The target is a helix-turn-helix transcriptional regulator from Eubacteriales, or possibly one domain of it.

Target sequence: MALKDRIKEERVKLNLNQVELAKIFNVTKQTVSNWESGNRIPDTLMLTKLADFFNISVDSLLGRPSLDRKDSNDKFIDELDSPDDIKELIKVFMSLDEESKEKMLKIAQVFIDEEKQNK

Starting minibinder: MNEIFEILRKAANGEGSADTLAALAKILEALAEVLEETDSDERRIRLVRRLARRYKTLAIIQKVKEENQ

Co-folded model of the target and the binder:
């Protein structure tokens, strides 16, 4: 699949229209349209930003992997295993020593308090 | 502890505000750094960083959706 097709595919997966994607990256809708038609190629910095936003590798965004089912566990990260991911996160947190746990809880509380304050 | 897990559960169900999702992403980034400092399993560090990036993306999307209202 070509880069233009990969960009469109990832945008649609996130339920974004071209205007919304353009807002996110501070470009015009026409720029996004040109990317998805192949009339313009994003520069290297923009490709990195798009890949990071889509939560995929740059190689995947460029369509370099031959895809398909050989590597199925990474293809569905954004759609699957939310309960399993949370279970793994809990295991990671519980594996910390008590000092690290307390440090993380203090950090988390600061960010939680920040969110309340901005309301 | 339960407060953090309630935030995670709400975010997974798409119930979090943009600010809540952004805060969660920052918390997960901090966790990944702590894990790296303690020489934790690299697979767990990668998992936590993927989750942090996912919630950062969701926060950005949610912010755009909120601004369209």

Every structure and binding effect here is a computer prediction, not a measurement.

Problem: In the binder's second helix, Lys26 rests against target Phe111, and Ala30 against target Met104 and Ile107. Does methionine in place of Lys26, with leucine in place of Ala30, weaken binding?

Solution: No, predicted binding looks unaffected. Both new residues keep the same partners, so the extra hydrophobic bulk seems to add little. The starting design stays.

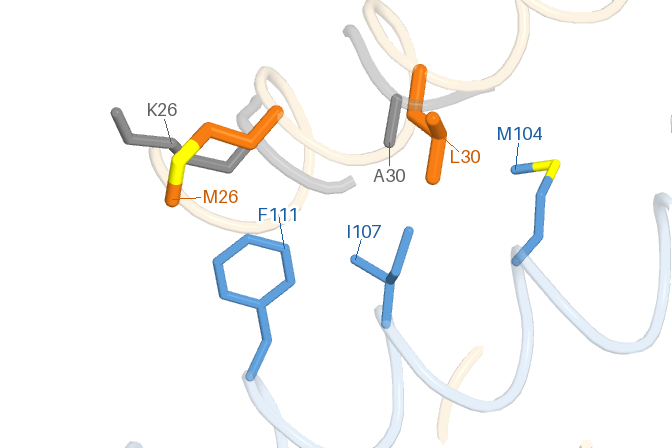
Met26 and Leu30 by target Met104, Ile107 and Phe111, with old side chains gray, new ones orange and target residues blue. Here and below, any dashes link polar atoms that lie close in one sampled model; a bond that most other predictions lack is treated as absent in the text.

Problem: Arg54, in the binder's third helix, forms a salt bridge with target Asp85. Is lysine in place of Arg54 positive, negative or null for affinity?

Solution: Null, by prediction. Lysine keeps the bridge, suggesting that either positive side chain serves. The change is not kept.

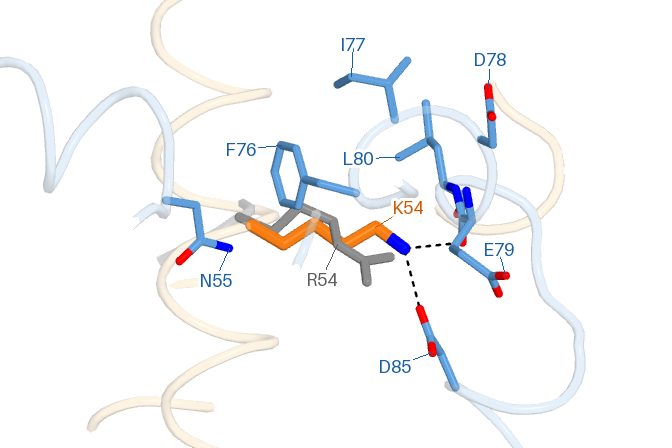
Lysine in place of Arg54, near target Leu80 and Asp85.

Problem: Binder Ile4, in the first helix, touches target Ala108, while Lys26 meets Phe111. In which direction does valine in place of Ile4, with leucine in place of Lys26, push binding?

Solution: Upward, in the prediction. Val4 touches target Leu105 and Ala108, while Leu26 spans Phe111, Ile112 and Glu115. Both may fit this largely hydrophobic helix better, though their contributions cannot be separated. This mutant becomes the best design so far.

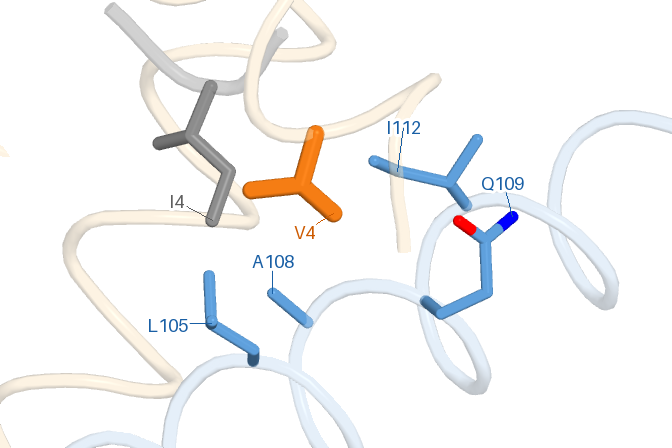
Valine in place of Ile4, near target Leu105 and Ala108.

Problem: Binder Gly16 sits in a loop with no lasting target contact, and Leu28, in the second helix, leans on target Leu89. Does asparagine in place of Gly16, with serine in place of Leu28, compromise recognition?

Solution: No, predicted recognition improves. Asn16 makes no lasting contact and Ser28 only grazes Leu89, but binder Leu31 gains target Phe93 and Leu96, and Val48 gains Val92. The smaller serine may let neighbours settle closer, although Asn16 could also contribute. Both changes are carried forward.

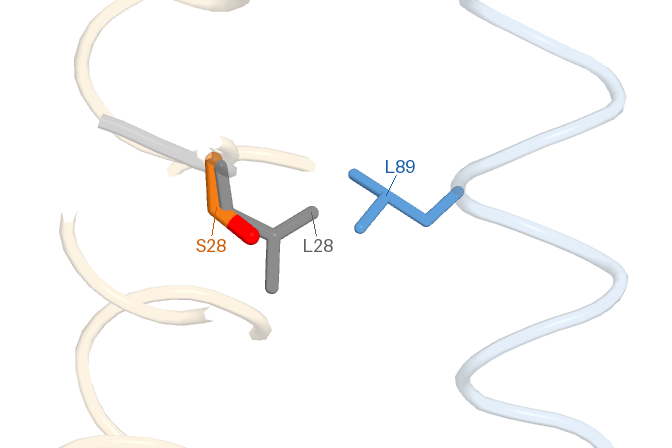
Serine in place of Leu28, near target Leu89.

Problem: In the binder's first helix, Val4 contacts target Leu105, and Ala11 contacts Ile86. Would I regret ordering leucine in place of Val4 with glycine in place of Ala11?

Solution: Probably; predicted binding gets far worse, and the mutant is dropped. Leu4 touches Leu105 and Ala108, but Gly11 nearly loses Ile86. Glycine removes a methyl group and tends to destabilize helices, which could explain the fall, though leucine may share the blame.

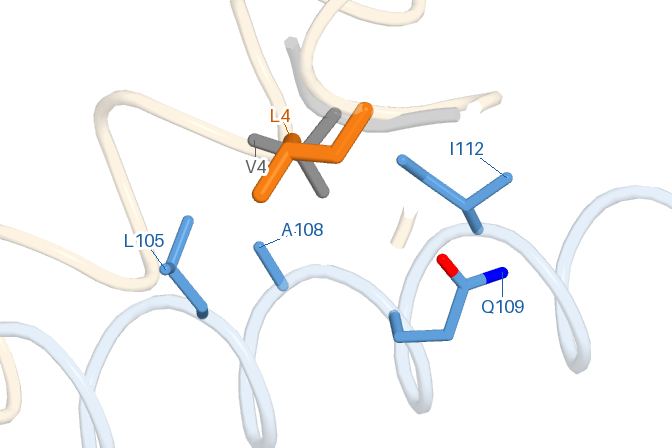
Leucine in place of Val4, near target Leu105 and Ala108.

Problem: Binder Arg54 pairs with target Asp85, while Tyr55 touches Asp85 and hydrogen-bonds to the Ile86 backbone. Does leucine in place of Arg54, with phenylalanine in place of Tyr55, weaken binding?

Solution: Yes, it is predicted to, so neither is kept. Leu54 meets target Leu80 and Asp85, and Phe55 meets Asp85 and Ile86. The salt bridge and hydrogen bond both vanish, and nonpolar contact apparently cannot compensate.

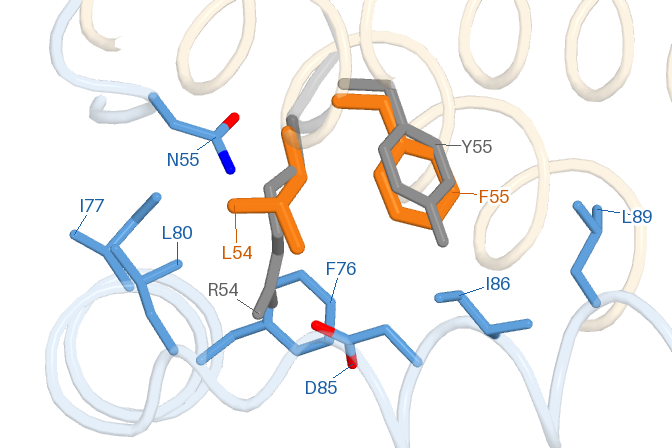
Leu54 and Phe55 with target Leu80, Asp85 and Ile86.

Problem: Binder Leu26 lies across target Phe111, Ile112 and Glu115. How would you rate phenylalanine in place of Leu26 for affinity?

Solution: Most likely null, by prediction. The ring touches the same residues, so leucine probably covers this patch well enough, and it stays.

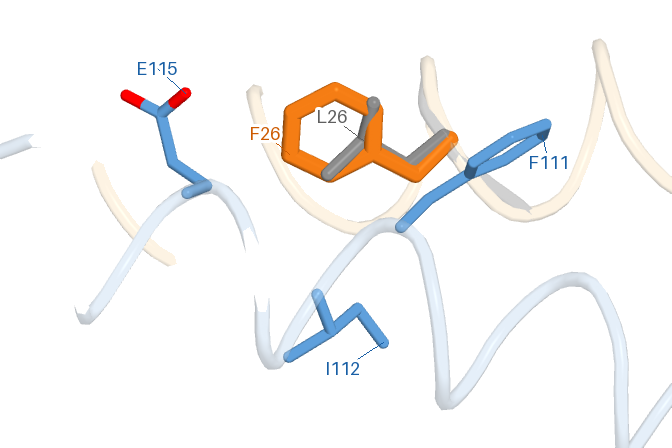
Phenylalanine in place of Leu26, beside target Phe111, Ile112 and Glu115.

Problem: Leu51, in the binder's third helix, contacts target Asp85 and Leu89. Which way does isoleucine in place of Leu51 push binding?

Solution: Nowhere; the prediction stays put. Ile51 keeps Asp85 and trades Leu89 for Glu88, suggesting some tolerance for side-chain shape here. Leucine is retained.

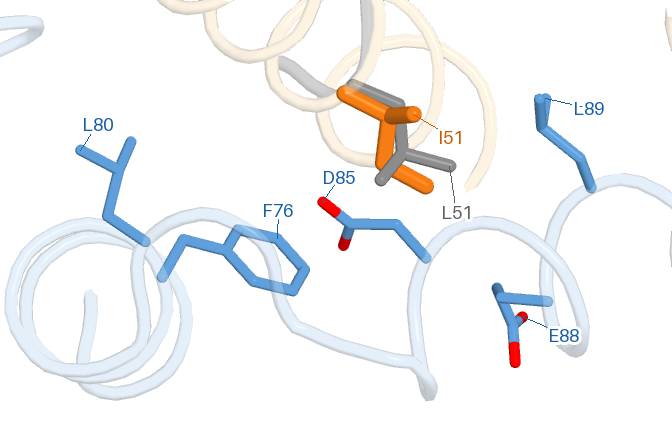
Isoleucine in place of Leu51, near target Asp85, Glu88 and Leu89.

Problem: Binder Ala30 now nestles among target Met104, Ile107, Ala108 and Phe111. Thr57, in the third helix, touches target Phe53 and hydrogen-bonds to its backbone. Does isoleucine in place of Ala30, with glutamine in place of Thr57, compromise recognition?

Solution: No, predicted recognition is unaffected. Ile30 keeps alanine's partners, and Gln57 preserves the bond while reaching target Leu14. Binder Leu26 loses Ile112 and Glu115, so gains and losses may cancel. Neither change is adopted.

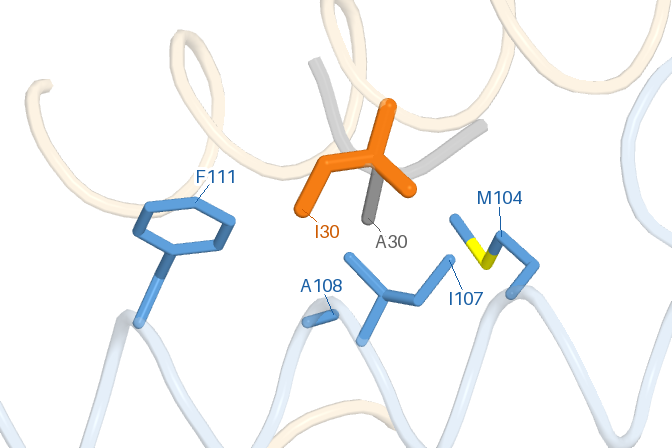
Isoleucine in place of Ala30, among target Met104, Ile107, Ala108 and Phe111.

Problem: Binder Ala30 still occupies that site between target Met104 and Phe111. Is leucine in place of Ala30, on its own, something I'd regret ordering?

Solution: Probably; predicted binding gets worse, so alanine stays. Leu30 loses Met104, and binder Leu26, Glu29 and Val34 also shed contacts, as if the helix were nudged aside. Leucine was tolerated alongside Met26 in the starting design, and isoleucine alongside Gln57, so the cost seems to depend on shape and surroundings.

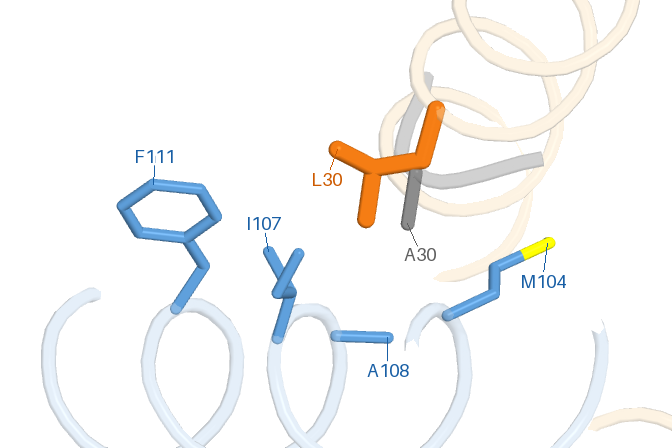
Leucine in place of Ala30, near target Met104, Ile107, Ala108 and Phe111.

Problem: Binder Leu26 covers target Phe111, Ile112 and Glu115, and Thr57 bonds to the Phe53 backbone. Does asparagine in place of Leu26, with serine in place of Thr57, weaken binding?

Solution: No, modelled binding looks about the same. Asn26 keeps Phe111 and hydrogen-bonds to Glu115, perhaps offsetting lost hydrophobic contact, while Ser57 preserves threonine's bond. The best design so far stands.

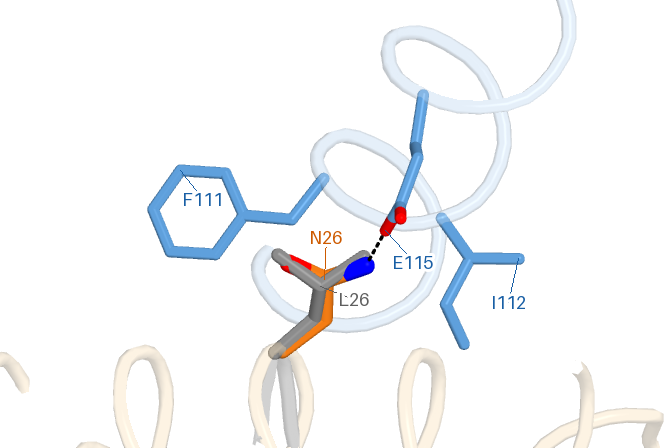
Asparagine in place of Leu26, beside target Phe111, Ile112 and Glu115.

Problem: Leu24, in the binder's second helix, only brushes target Ile86 and Leu89. Is tyrosine in place of Leu24 positive, negative or null for affinity?

Solution: Strongly negative, by prediction, and it is discarded. Tyr24 finds no stable target contact, and binder Leu51 loses Leu89 while Leu31 gains it. These shifts hardly explain so large a fall; the bulky ring may disturb the binder's own packing.

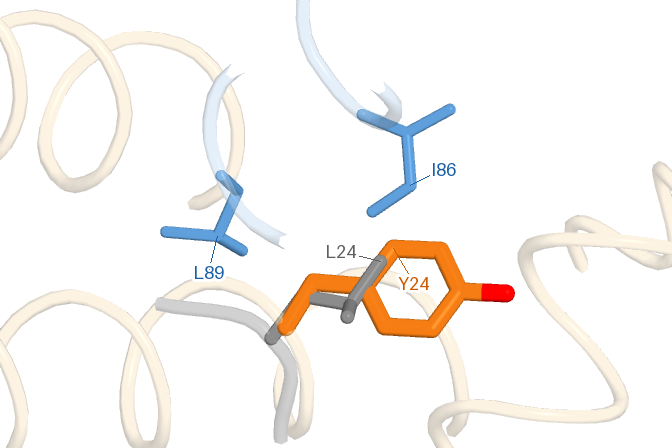
Tyrosine in place of Leu24, near target Ile86 and Leu89.

Problem: Ile61, in the binder's third helix, sits against target Leu14, Leu16 and Phe53. In which direction does valine in place of Ile61 push binding?

Solution: Upward, in the prediction. Val61 keeps the same partners, so the contacts do not explain the gain; a slightly smaller side chain may fit this hydrophobic cluster more comfortably. This mutant becomes the best design so far.

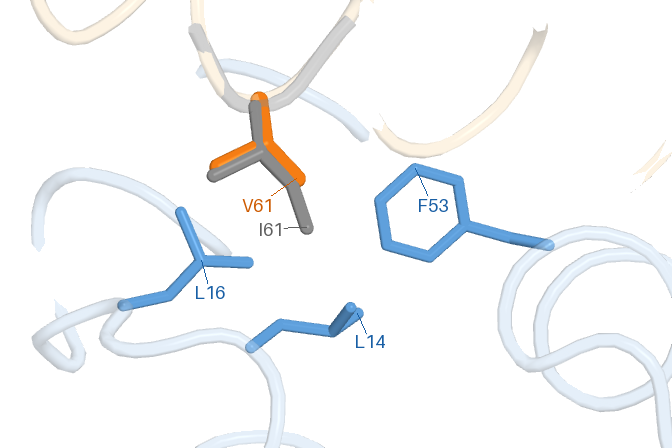
Valine in place of Ile61, against target Leu14, Leu16 and Phe53.

Problem: Binder Arg50, in the third helix, lies along target Leu80, and Tyr55 bonds to the Ile86 backbone. Does alanine in place of Arg50, with histidine in place of Tyr55, compromise recognition?

Solution: Yes, predicted recognition suffers, and both changes are dropped. Ala50 loses Leu80 and merely skims target Phe76, while His55 touches Ile86 without the hydrogen bond. Either shortened side chain could be responsible.

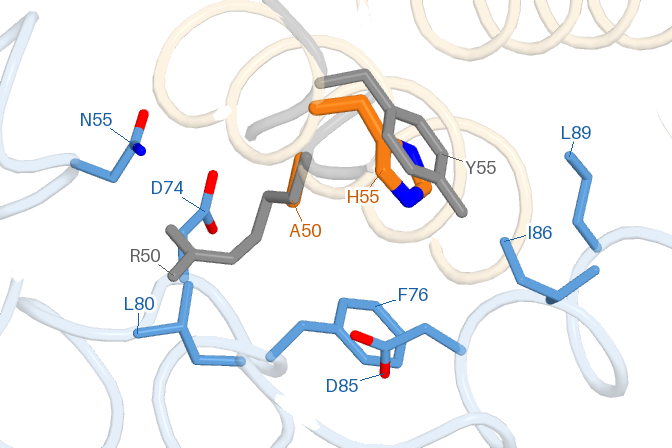
Ala50 and His55 with target Phe76, Leu80 and Ile86.

Problem: Lys56, in the binder's third helix, has no consistent contact with the target. Would I regret ordering glycine in place of Lys56?

Solution: Not really; predicted binding is unchanged. Gly56 makes no lasting contact either, so this side chain appears dispensable for recognition. With nothing gained, lysine remains.

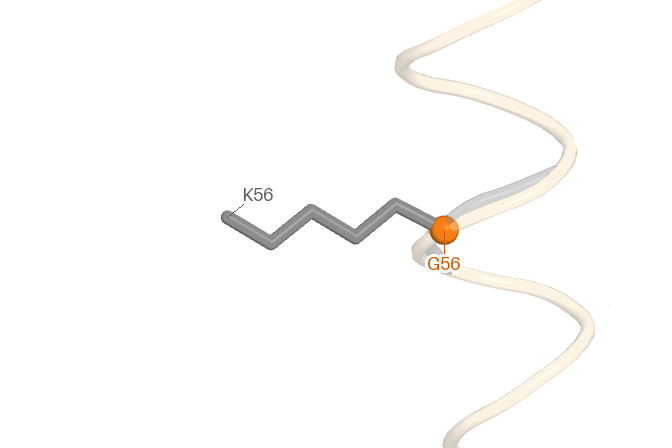
Glycine in place of Lys56, with no target residue close enough to draw.

Problem: Binder Ala11 touches target Ile86, and Glu37, in the second helix, forms a salt bridge with target Lys103. Does leucine in place of Ala11, with serine in place of Glu37, weaken binding?

Solution: Yes, sharply in the prediction, and the mutant is set aside. Leu11 still touches Ile86, but Ser37 loses the bridge. Both glycine and leucine at position 11 accompany large falls, hinting that alanine's size suits it, though neither was tested alone.

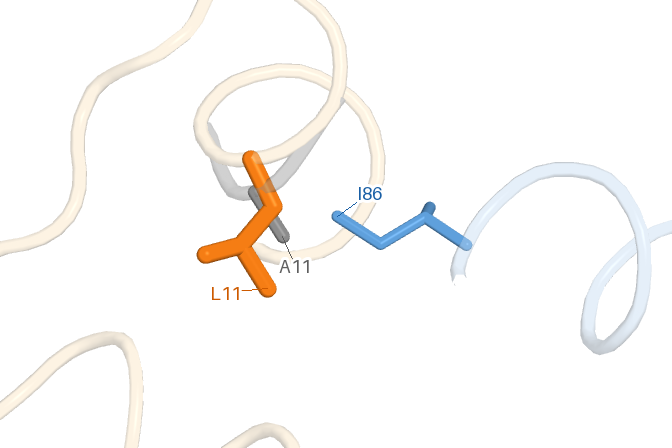
Leucine in place of Ala11, beside target Ile86.

Problem: Binder Arg54 bridges to target Asp85, and Tyr55 bonds to the Ile86 backbone. How would you rate lysine in place of Arg54, with methionine in place of Tyr55, for affinity?

Solution: Negative, by prediction, so neither is kept. Lys54 preserves the bridge and adds a bond to the target's Leu80 backbone, but Met55 only rests on Asp85. Since lysine alone was neutral in the starting design, losing tyrosine is the likelier cause.

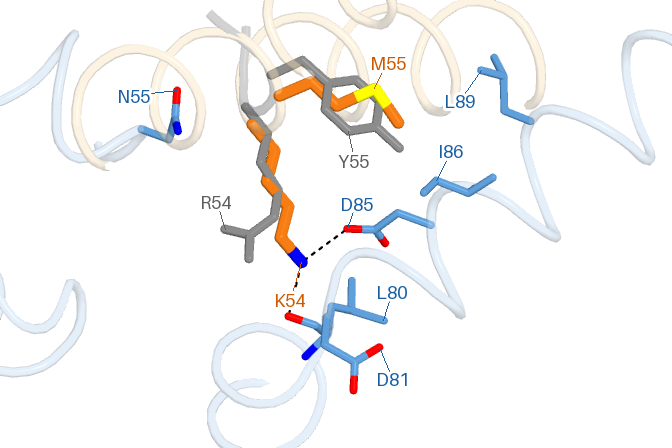
Lys54 and Met55 with target Leu80, Asp85 and Ile86.

Problem: In the binder's third helix, Arg43 hydrogen-bonds to target Asn73, and Tyr55 to the Ile86 backbone. Which way does phenylalanine in place of Arg43, with lysine in place of Tyr55, push binding?

Solution: Nowhere much, in the prediction. Phe43 lies against target Asn73, Phe76 and Ile77, while Lys55 takes over the Asp85 salt bridge from Arg54. These contacts may offset the lost hydrogen bonds, so tyrosine seems replaceable in some settings. The mutant is not adopted.

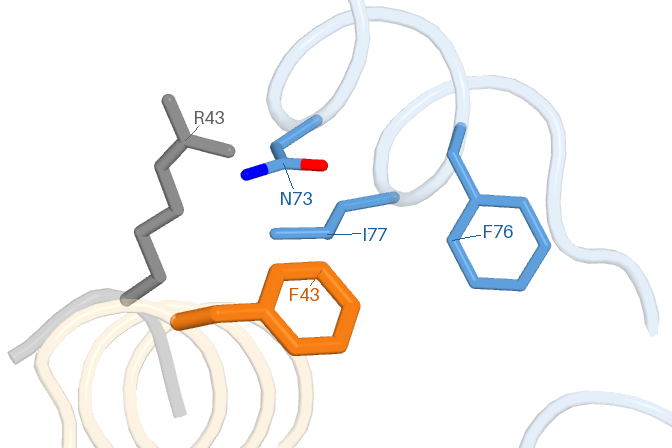
Phenylalanine in place of Arg43, by target Asn73, Phe76 and Ile77.

Problem: Binder Thr57 touches target Leu14 and Phe53 and bonds to the latter's backbone. Further along that helix, Val64 contacts target Glu20 and Ile24. Does proline in place of Thr57, with phenylalanine in place of Val64, compromise recognition?

Solution: Yes, predicted recognition is badly compromised, and both are dropped. Pro57 touches target Leu14 and Asn55 but loses Phe53 and the bond that glutamine and serine preserved. Phe64 adds target Lys23, yet binder Ile60 loses Ile24. Proline probably distorts the helix, though the larger ring may also crowd it.

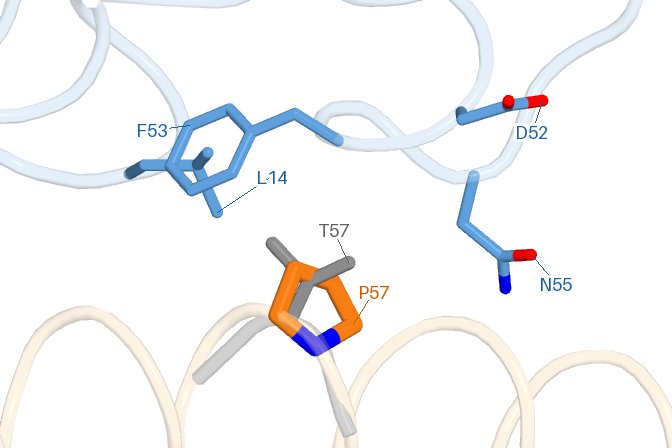
Proline in place of Thr57, near target Leu14, Phe53 and Asn55.

The best design overall carries Val4, Asn16, Leu26, Ser28 and Val61. Its interface is modelled with confidence, and its predicted binding is far better than the starting design's.

Final sequence: MNEVFEILRKAANGENSADTLAALALISEALAEVLEETDSDERRIRLVRRLARRYKTLAIVQKVKEENQ

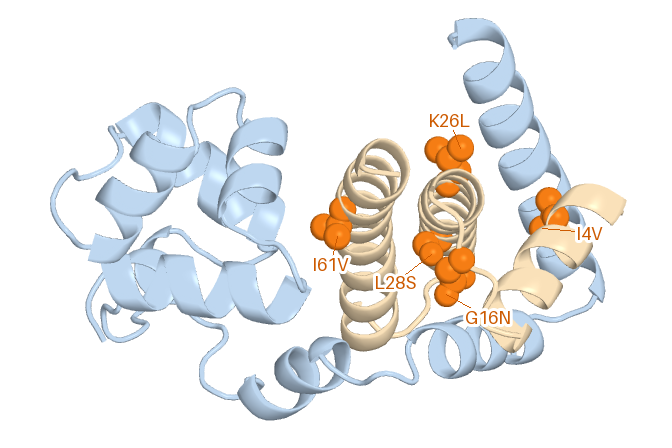
The final complex, with the target pale blue, the binder pale orange and side chains that differ from the start as orange spheres.

The predictions favor modest hydrophobic side chains on the target's nonpolar patches. Binder Val4 and Ala30 fit against the helix running from target Met104 to Phe111, Leu31 and Val34 reach Leu96 and Met104, and Ala11 meets Ile86. At the separate patch formed by target Leu14, Leu16 and Phe53, binder position 61 prefers valine to isoleucine. Position 26 accepts leucine, phenylalanine or, alongside Ser57, asparagine.

Around these patches, the predictions favor keeping polar partners: a positive binder residue for target Asp85, Tyr55 for the Ile86 backbone, a hydrogen-bonding residue at position 57 for the Phe53 backbone, and probably Glu37 for Lys103. They argue against tyrosine at binder position 24 and, in this design, leucine at 30. Less certainly, because these changes came in pairs, they discourage resizing Ala11, removing Tyr55 without compensating contacts, and combining proline at 57 with phenylalanine at 64.